# A minibinder on the surface of ribosomal protein bL25

The surface covered by this 66-residue minibinder ran from a hydrophobic patch, where a helix met a sheet, across exposed strands to a more polar rim. It belonged to the large ribosomal subunit protein bL25 (L25 domain-containing protein) from Eubacteriales, possibly just one domain of it.

Target sequence: MLEVFKRDLSQNNKKLRKSGYILGLIYGPNLEQDIPIQIPKTPFLRFVEDNNDLSVDLLLDGHIKKCIITEIQSQPAFEGYMHINFRCIE

Starting binder: SNLSPLERMMAEQAERVRRSGIPPLAIARNPKYSLPLRLAALALETARNPPKHPDPYAEDEDDDDQ

This is the structural model for those sequences.
């Protein structure tokens, strides 16, 4: 399970990333609208180390969303992730 | 900030994907491959193609065309 937060839209994306977040988006057939999120970087990297599936349970606002990772944007030379898409599969 | 050992491992996985000669989507879609390799393959695919589901709030402060 990976805790994520709704994206702070009052801050620019470069500042969010400098503050230790990866940007993300939750979308899916049962969502009325896509949800922009921010993902704590260190917990995400630990999740990748400890898991063997693209499936992930996201904890958002006290609710668990069963998702899969579908797209990733990374920085050049793969020095970090910039943005991650999660498809919510119910 | 400094690269963690996990970030260095992820860079190594991208090199492995490139050297394999296998199309990145074929690696990403196949559960026989490890998670780090599949994530690196997804990242390589997205680096070469626009995202299939764009984020309407993904402003790029370093954008090339704004």
């Amino acid at each position: 399970m990976l805790e994520v937060f709704k994206r702070d839209l009052s801050q620019n994306n470069k500042k969010l990333r400098k503050s230790g977040y990866i940007l993300g988006l939750i979308y899916g057939p049962n969502l009325e609208q896509d949800i922009p999120i921010q993902i704590p970087k260190t917990p995400f990297l630990r999740f990748v180390e400890d898991n063997n599936d693209l499936s992930v349970d996201l904890l958002l606002d006290g609710h668990i969303k069963k998702c899969i990772i579908t797209e990733i944007q990374s920085q050049p030379a793969f020095e970090g992730y910039m943005h991650i898409n999660f498809r919510c599969i119910e | 900030s400094n690269l963690s050992p996990l970030e260095r491992m992820m860079a190594e996985q991208a090199e492995r994907v490139r050297r394999s000669g296998i199309p990145p989507l074929a690696i990403a879609r196949n559960p026989k491959y490890s998670l780090p390799l599949r994530l690196a393959a997804l990242a390589l695919e997205t680096a070469r193609n626009p995202p299939k589901h764009p984020d309407p709030y993904a402003e790029d402060e370093d954008d090339d065309d704004q």

The binder's first and third helices lay over the patch, around target Leu45, Val48 and Ile72, while its tail loop crossed the sheet toward target Arg7. Each step mutated the incumbent, the best design so far. All structures and outcomes here are a model's predictions, plausible but untested by experiment.

## The tail loop on the sheet

Step 1 made H53Y. Binder His53 had rested against target Tyr27, hydrogen-bonding to target Asp34 and, through its backbone, to Glu71 and Asn85. Computed binding held level, and the starting design stayed. Tyrosine kept those contacts and added target Leu25, suggesting that either polar ring suited the site.

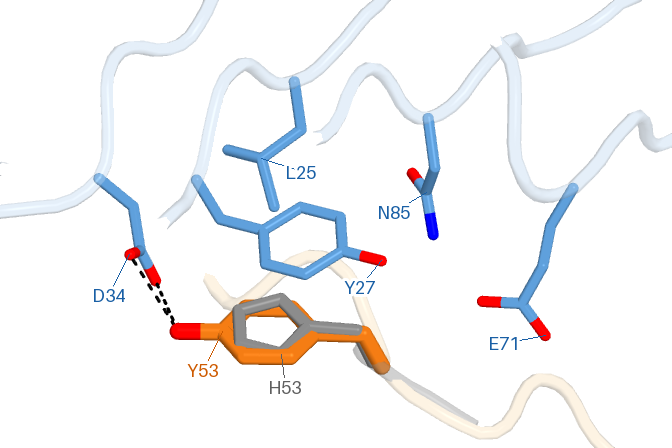
H53Y beside target Leu25, Tyr27 and Asp34, with the old side chain gray, the new one orange and target residues blue. These views use one predicted model apiece and draw its polar contacts as dashes; the text follows the consensus of the predictions, so the two can differ.

Step 2 tried K52N+D55I. The backbone of binder Lys52 had bonded to target Glu71, while Asp55 had a salt bridge to target Arg7, a hydrogen bond to His83 and contact with Leu25. Computed binding went down. The model could not place this variant reliably. Isoleucine cannot supply aspartate's polar bonds, a plausible cause, although neither mutation was isolated.

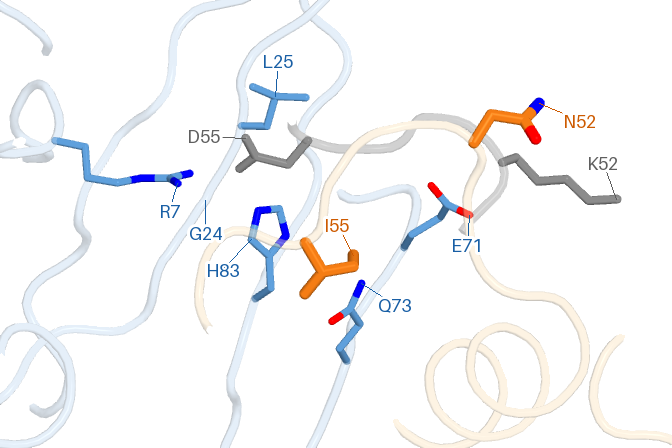
K52N+D55I laid onto the incumbent's pose, near target Arg7, Glu71 and His83.

## The helices on the hydrophobic patch

Step 3, L39V, shortened a third-helix leucine nestled among target Val48, Ile69 and Ile72. By the model, the variant was about as likely to bind, and it was not kept. Valine traded target Ile69 for Tyr81, apparently preserving enough hydrophobic contact.

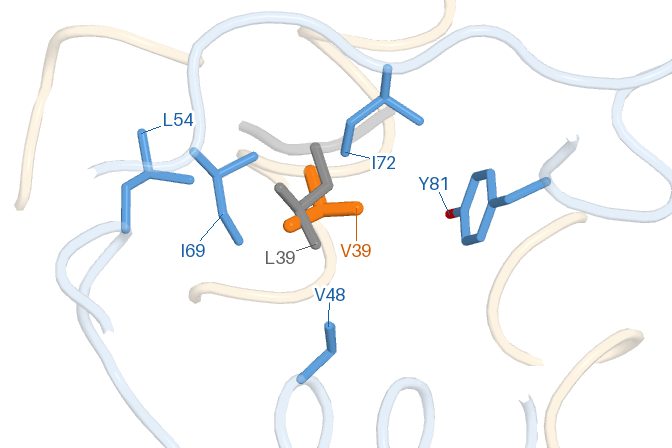
L39V among target Val48, Ile69, Ile72 and Tyr81.

Step 4, E7D, shortened a first-helix glutamate that formed a salt bridge with target Lys41. Computed binding went up, and this became the incumbent. Aspartate kept the bridge and hydrogen-bonded to the backbone of target Gly80, while binder Leu6 gained target Lys41 and Phe44. The shorter acid may have let the helix settle closer.

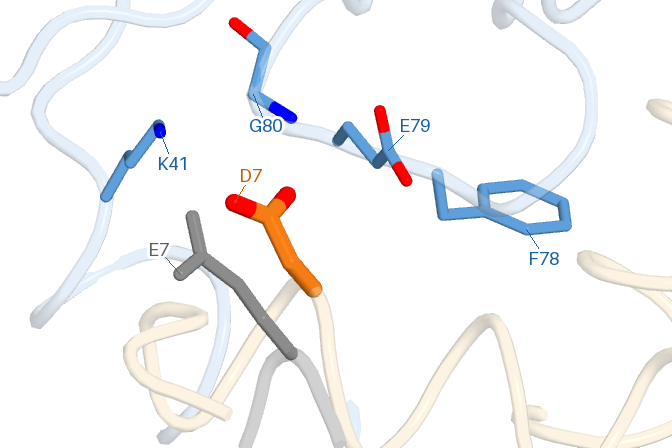
E7D near target Lys41 and Gly80, with the old binder laid onto the new pose.

Step 5 combined L6M+L39G. Binder Leu6 had touched target Ile22, Lys41, Phe44 and Leu45, and Leu39 had occupied the hollow between target Val48 and Ile72. Computed binding fell sharply, and no dependable pose emerged. Glycine probably left the hollow empty and loosened the helix, but methionine's share was unknown.

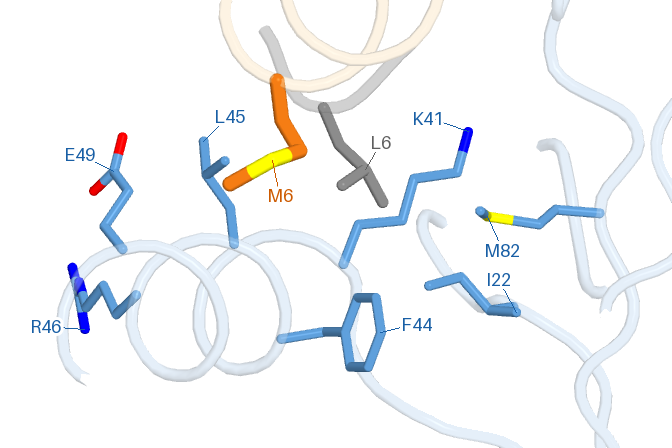
L6M laid onto the incumbent's pose, near target Ile22, Phe44 and Leu45.

Step 6 introduced T46A+E59P. Binder Thr46, in the third helix, had touched target Ile72 and Gln73 and bonded to the Ile72 backbone. Glu59, in the tail, had no lasting partner. The model judged the pair more likely to bind, and both joined E7D in the incumbent.

Ala46 only grazed its old neighbors, and Pro59 brushed target Asn13. Binder Asp7 gained target Pro76, while binder Leu3 and Ala43 lost target Glu79 and Ile72, respectively. These contacts did not explain the gain. Alanine's preference for helices or proline's stiffening of the loop might have helped.

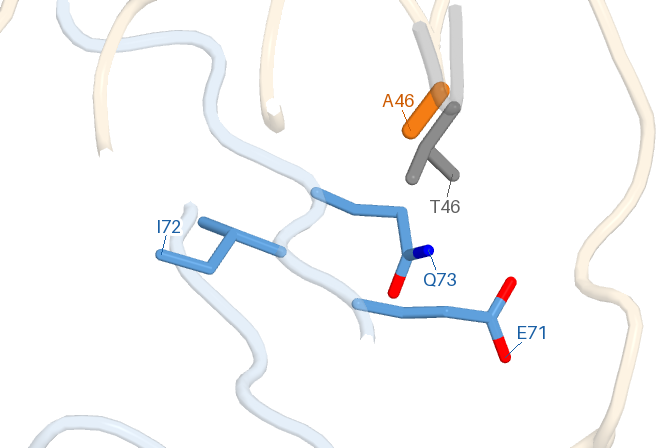
T46A beside target Glu71, Ile72 and Gln73.

Step 7 made D7N+L39E. Binder Asp7 had paired with target Lys41 and touched Pro76 and Gly80, while Leu39 lay against target Phe44, Val48, Ile69 and Ile72. The variant was far less likely to bind, by the model, which found no convincing placement. Burying a charge among hydrocarbons, losing the salt bridge, or both could have been responsible.

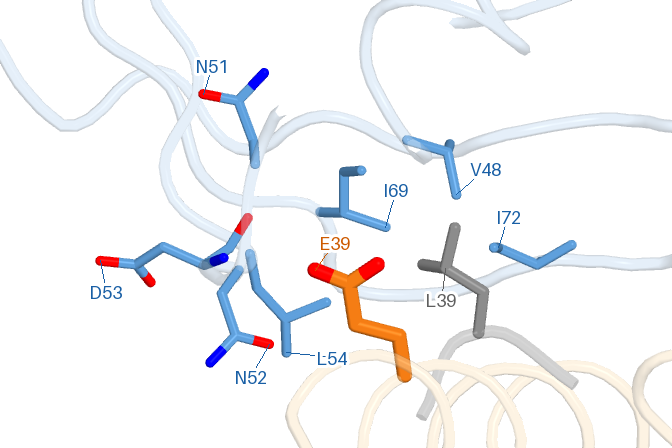
L39E laid onto the incumbent's pose, among target Val48, Ile69 and Ile72.

## The patch's edges and the polar rim

Step 8 tested L35W+D55Y. Binder Leu35, in the third helix, had lain against target Val48 and the loop from Asn51 to Leu54, its backbone bonding to Asn52. Binder Asp55 had held target Arg7 and His83. Computed binding dropped steeply, leaving the pose uncertain. Either bulky ring might have crowded its site, and tyrosine also removed a charge.

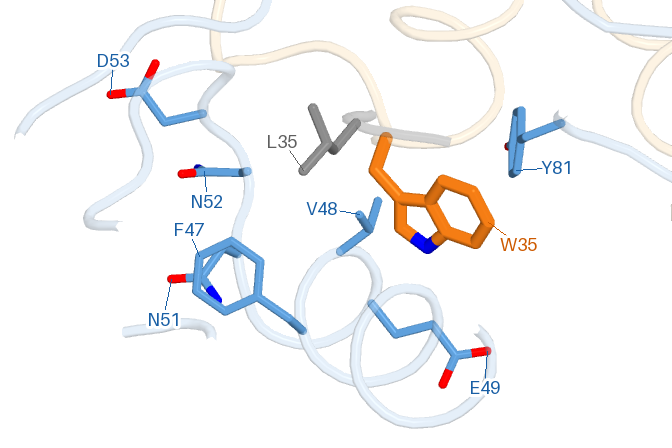
L35W near target Val48, Asn51, Asn52 and Asp53.

Step 9 was L6A+D65G. Binder Leu6 had reached target Ile22, Lys41, Phe44, Leu45 and Met82, whereas the tail's Asp65 merely skimmed target Lys14. Computed binding declined. Ala6 retained only Leu45, and neighboring first-helix contacts shifted. Lost hydrophobic bulk seemed the likelier cause, though it was not tested alone.

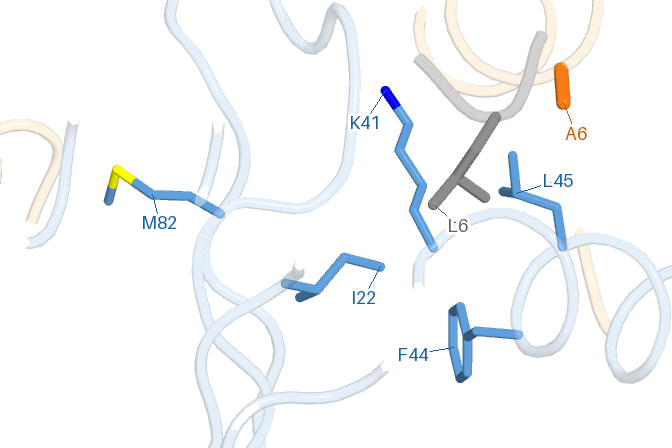
L6A among target Ile22, Lys41, Phe44, Leu45 and Met82.

Step 10, D55E, lengthened the tail acid that engaged target Arg7, Leu25 and His83. The model rated binding far less likely. Glutamate still touched His83, but bonded to target Asn13 and Arg17 in place of its old partners, and binder His53 lost its hydrogen bond to target Asp34. Since the charge was unchanged, the site seemed to depend on aspartate's shorter reach.

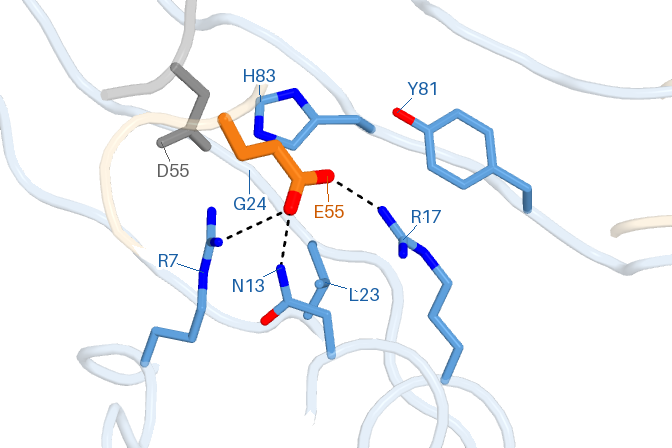
D55E near target Arg7, Asn13, Arg17 and His83.

Step 11, A43S, added a hydroxyl to a third-helix alanine in faint contact with target Ile72 and Ser74. Computed binding went down by a wide margin. Serine hydrogen-bonded to Ser74, but binder Leu6 lost target Met82, and binder Asp7 and Ala11 lost target Pro76. The new bond may have come at the cost of the first helix's fit.

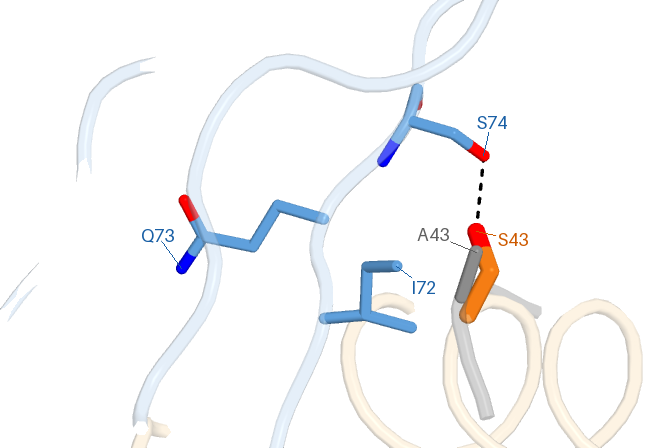
A43S beside target Ile72, Gln73 and Ser74.

## The acidic tail and the helical face

Step 12, D60E+D62E, lengthened two tail residues with no persistent target contact. Computed binding was essentially unchanged, and the incumbent stood. Neither glutamate found a partner, which probably explained why extra length mattered so little here.

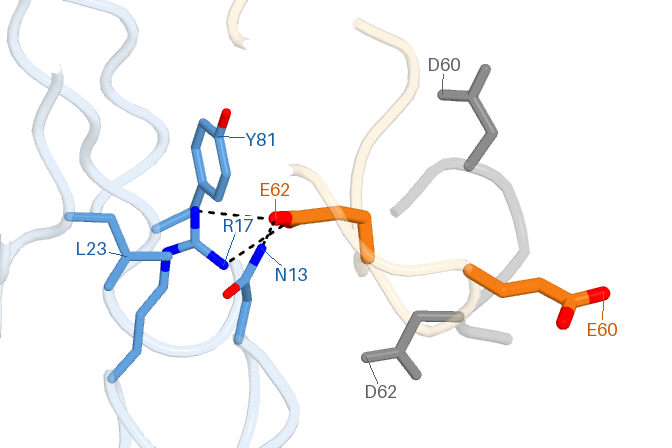
D60E+D62E with target Asn13 and Arg17, the old binder laid onto the new pose.

Step 13, L39F, enlarged the leucine lodged among target Phe44, Val48, Ile69 and Ile72. By the model, the design became less likely to bind. Phenylalanine kept those neighbors and added target Leu54, so contacts alone did not explain the loss. As valine had been tolerated, the rigid ring was perhaps too large.

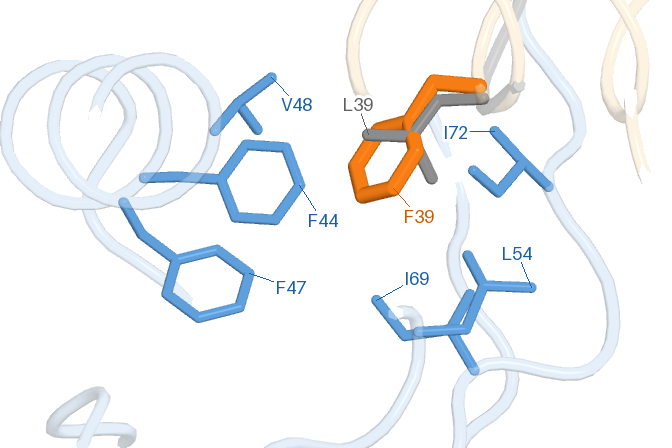
L39F among target Phe44, Val48, Leu54, Ile69 and Ile72.

Step 14 paired M10F+L37S. Binder Met10, in the first helix, had leaned on target Met82, while Leu37, in the third, had no regular target partner. Computed binding fell. Phe10 added target Ile72 and Ser37 stayed unengaged, but binder Asp7, Met9 and Ala11 lost target Gly80, Leu45 and Pro76, respectively. The ring may have nudged the first helix, or serine may have weakened the third.

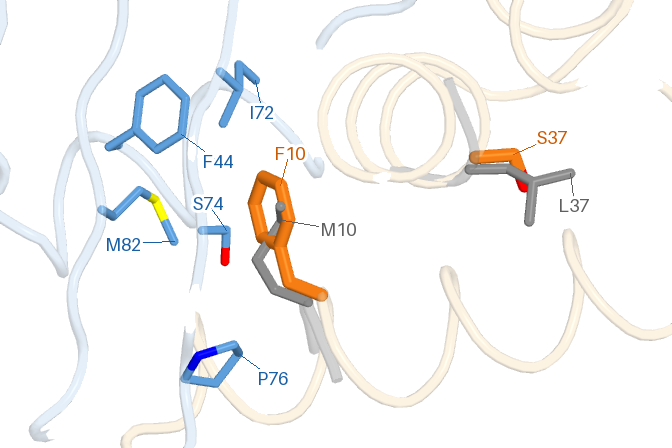
M10F+L37S with target Ile72, Pro76 and Met82.

Step 15 made D55N+D62R, changing the acid bonded to target Arg7 and His83 along with an unpartnered tail acid. The model found binding less likely. Asn55 kept only target Leu25, Arg62 found no stable partner, and binder His53 lost its backbone bond to target Asn85. Aspartate's shape without its charge seemed insufficient, although Arg62 might have contributed.

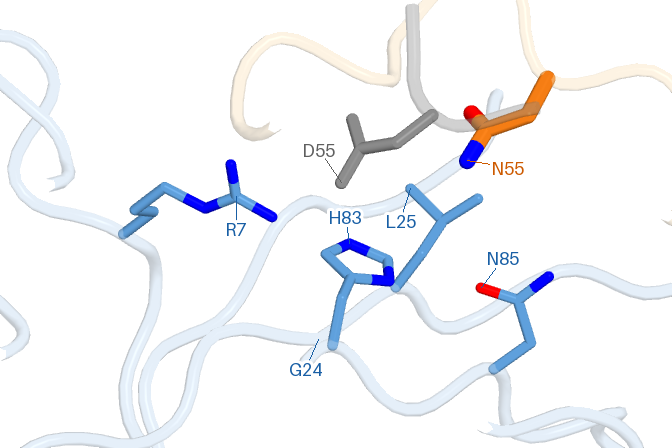
D55N near target Arg7, Leu25, His83 and Asn85.

Step 16 tried L6T+D64N. Binder Leu6 had filled the site around target Ile22, Phe44, Leu45 and Met82, while the tail's Asp64 had no settled contact. Computed binding went down. Thr6 touched only Leu45, Asn64 remained free, and binder Asp7 lost target Lys41, Pro76 and Gly80. As with alanine, a smaller residue probably anchored the helix poorly, though again the mutation was not isolated.

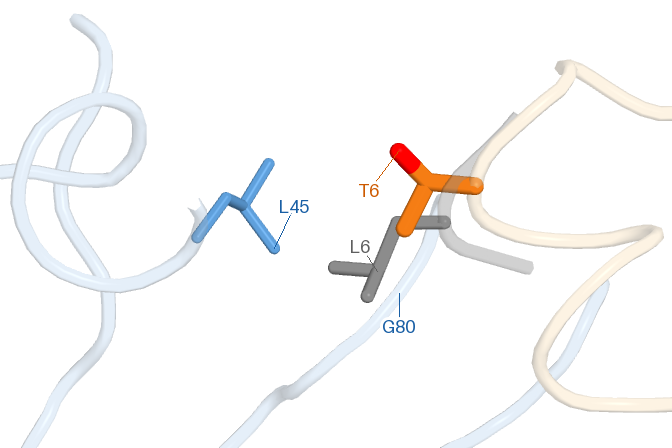
L6T near target Leu45 and Gly80, with the old binder laid onto the new pose.

## The whole interface

The best design was the incumbent from step 6, carrying E7D+T46A+E59P. By the model, it was far more likely to bind than the start.

Final binder: SNLSPLDRMMAEQAERVRRSGIPPLAIARNPKYSLPLRLAALALEAARNPPKHPDPYAPDEDDDDQ

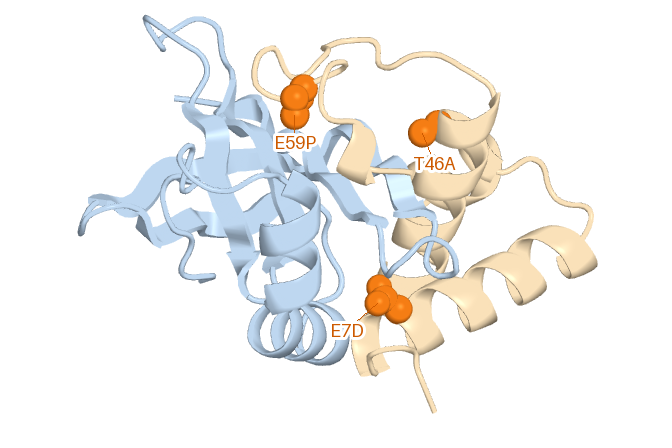
The final complex, with the target pale blue, the binder pale orange and the E7D+T46A+E59P side chains as orange spheres.

On the patch, the predictions favored medium-sized hydrophobic binder side chains: leucine at 6, and leucine or valine at 39. Binder Leu35 and Met10 added contact, though neither was varied alone. Among the binder's polar positions, they favored aspartate at 7 facing target Lys41, aspartate at 55 facing target Arg7 and His83, and histidine or tyrosine at 53. Binder Ala46 and Pro59 were favored as a pair.

The predictions argued directly against glutamate at 55, serine at 43 and phenylalanine at 39, even though each made a new contact. Paired mutations also cautioned against small residues at 6, glycine or an acid at 39, and removing the charge at 55.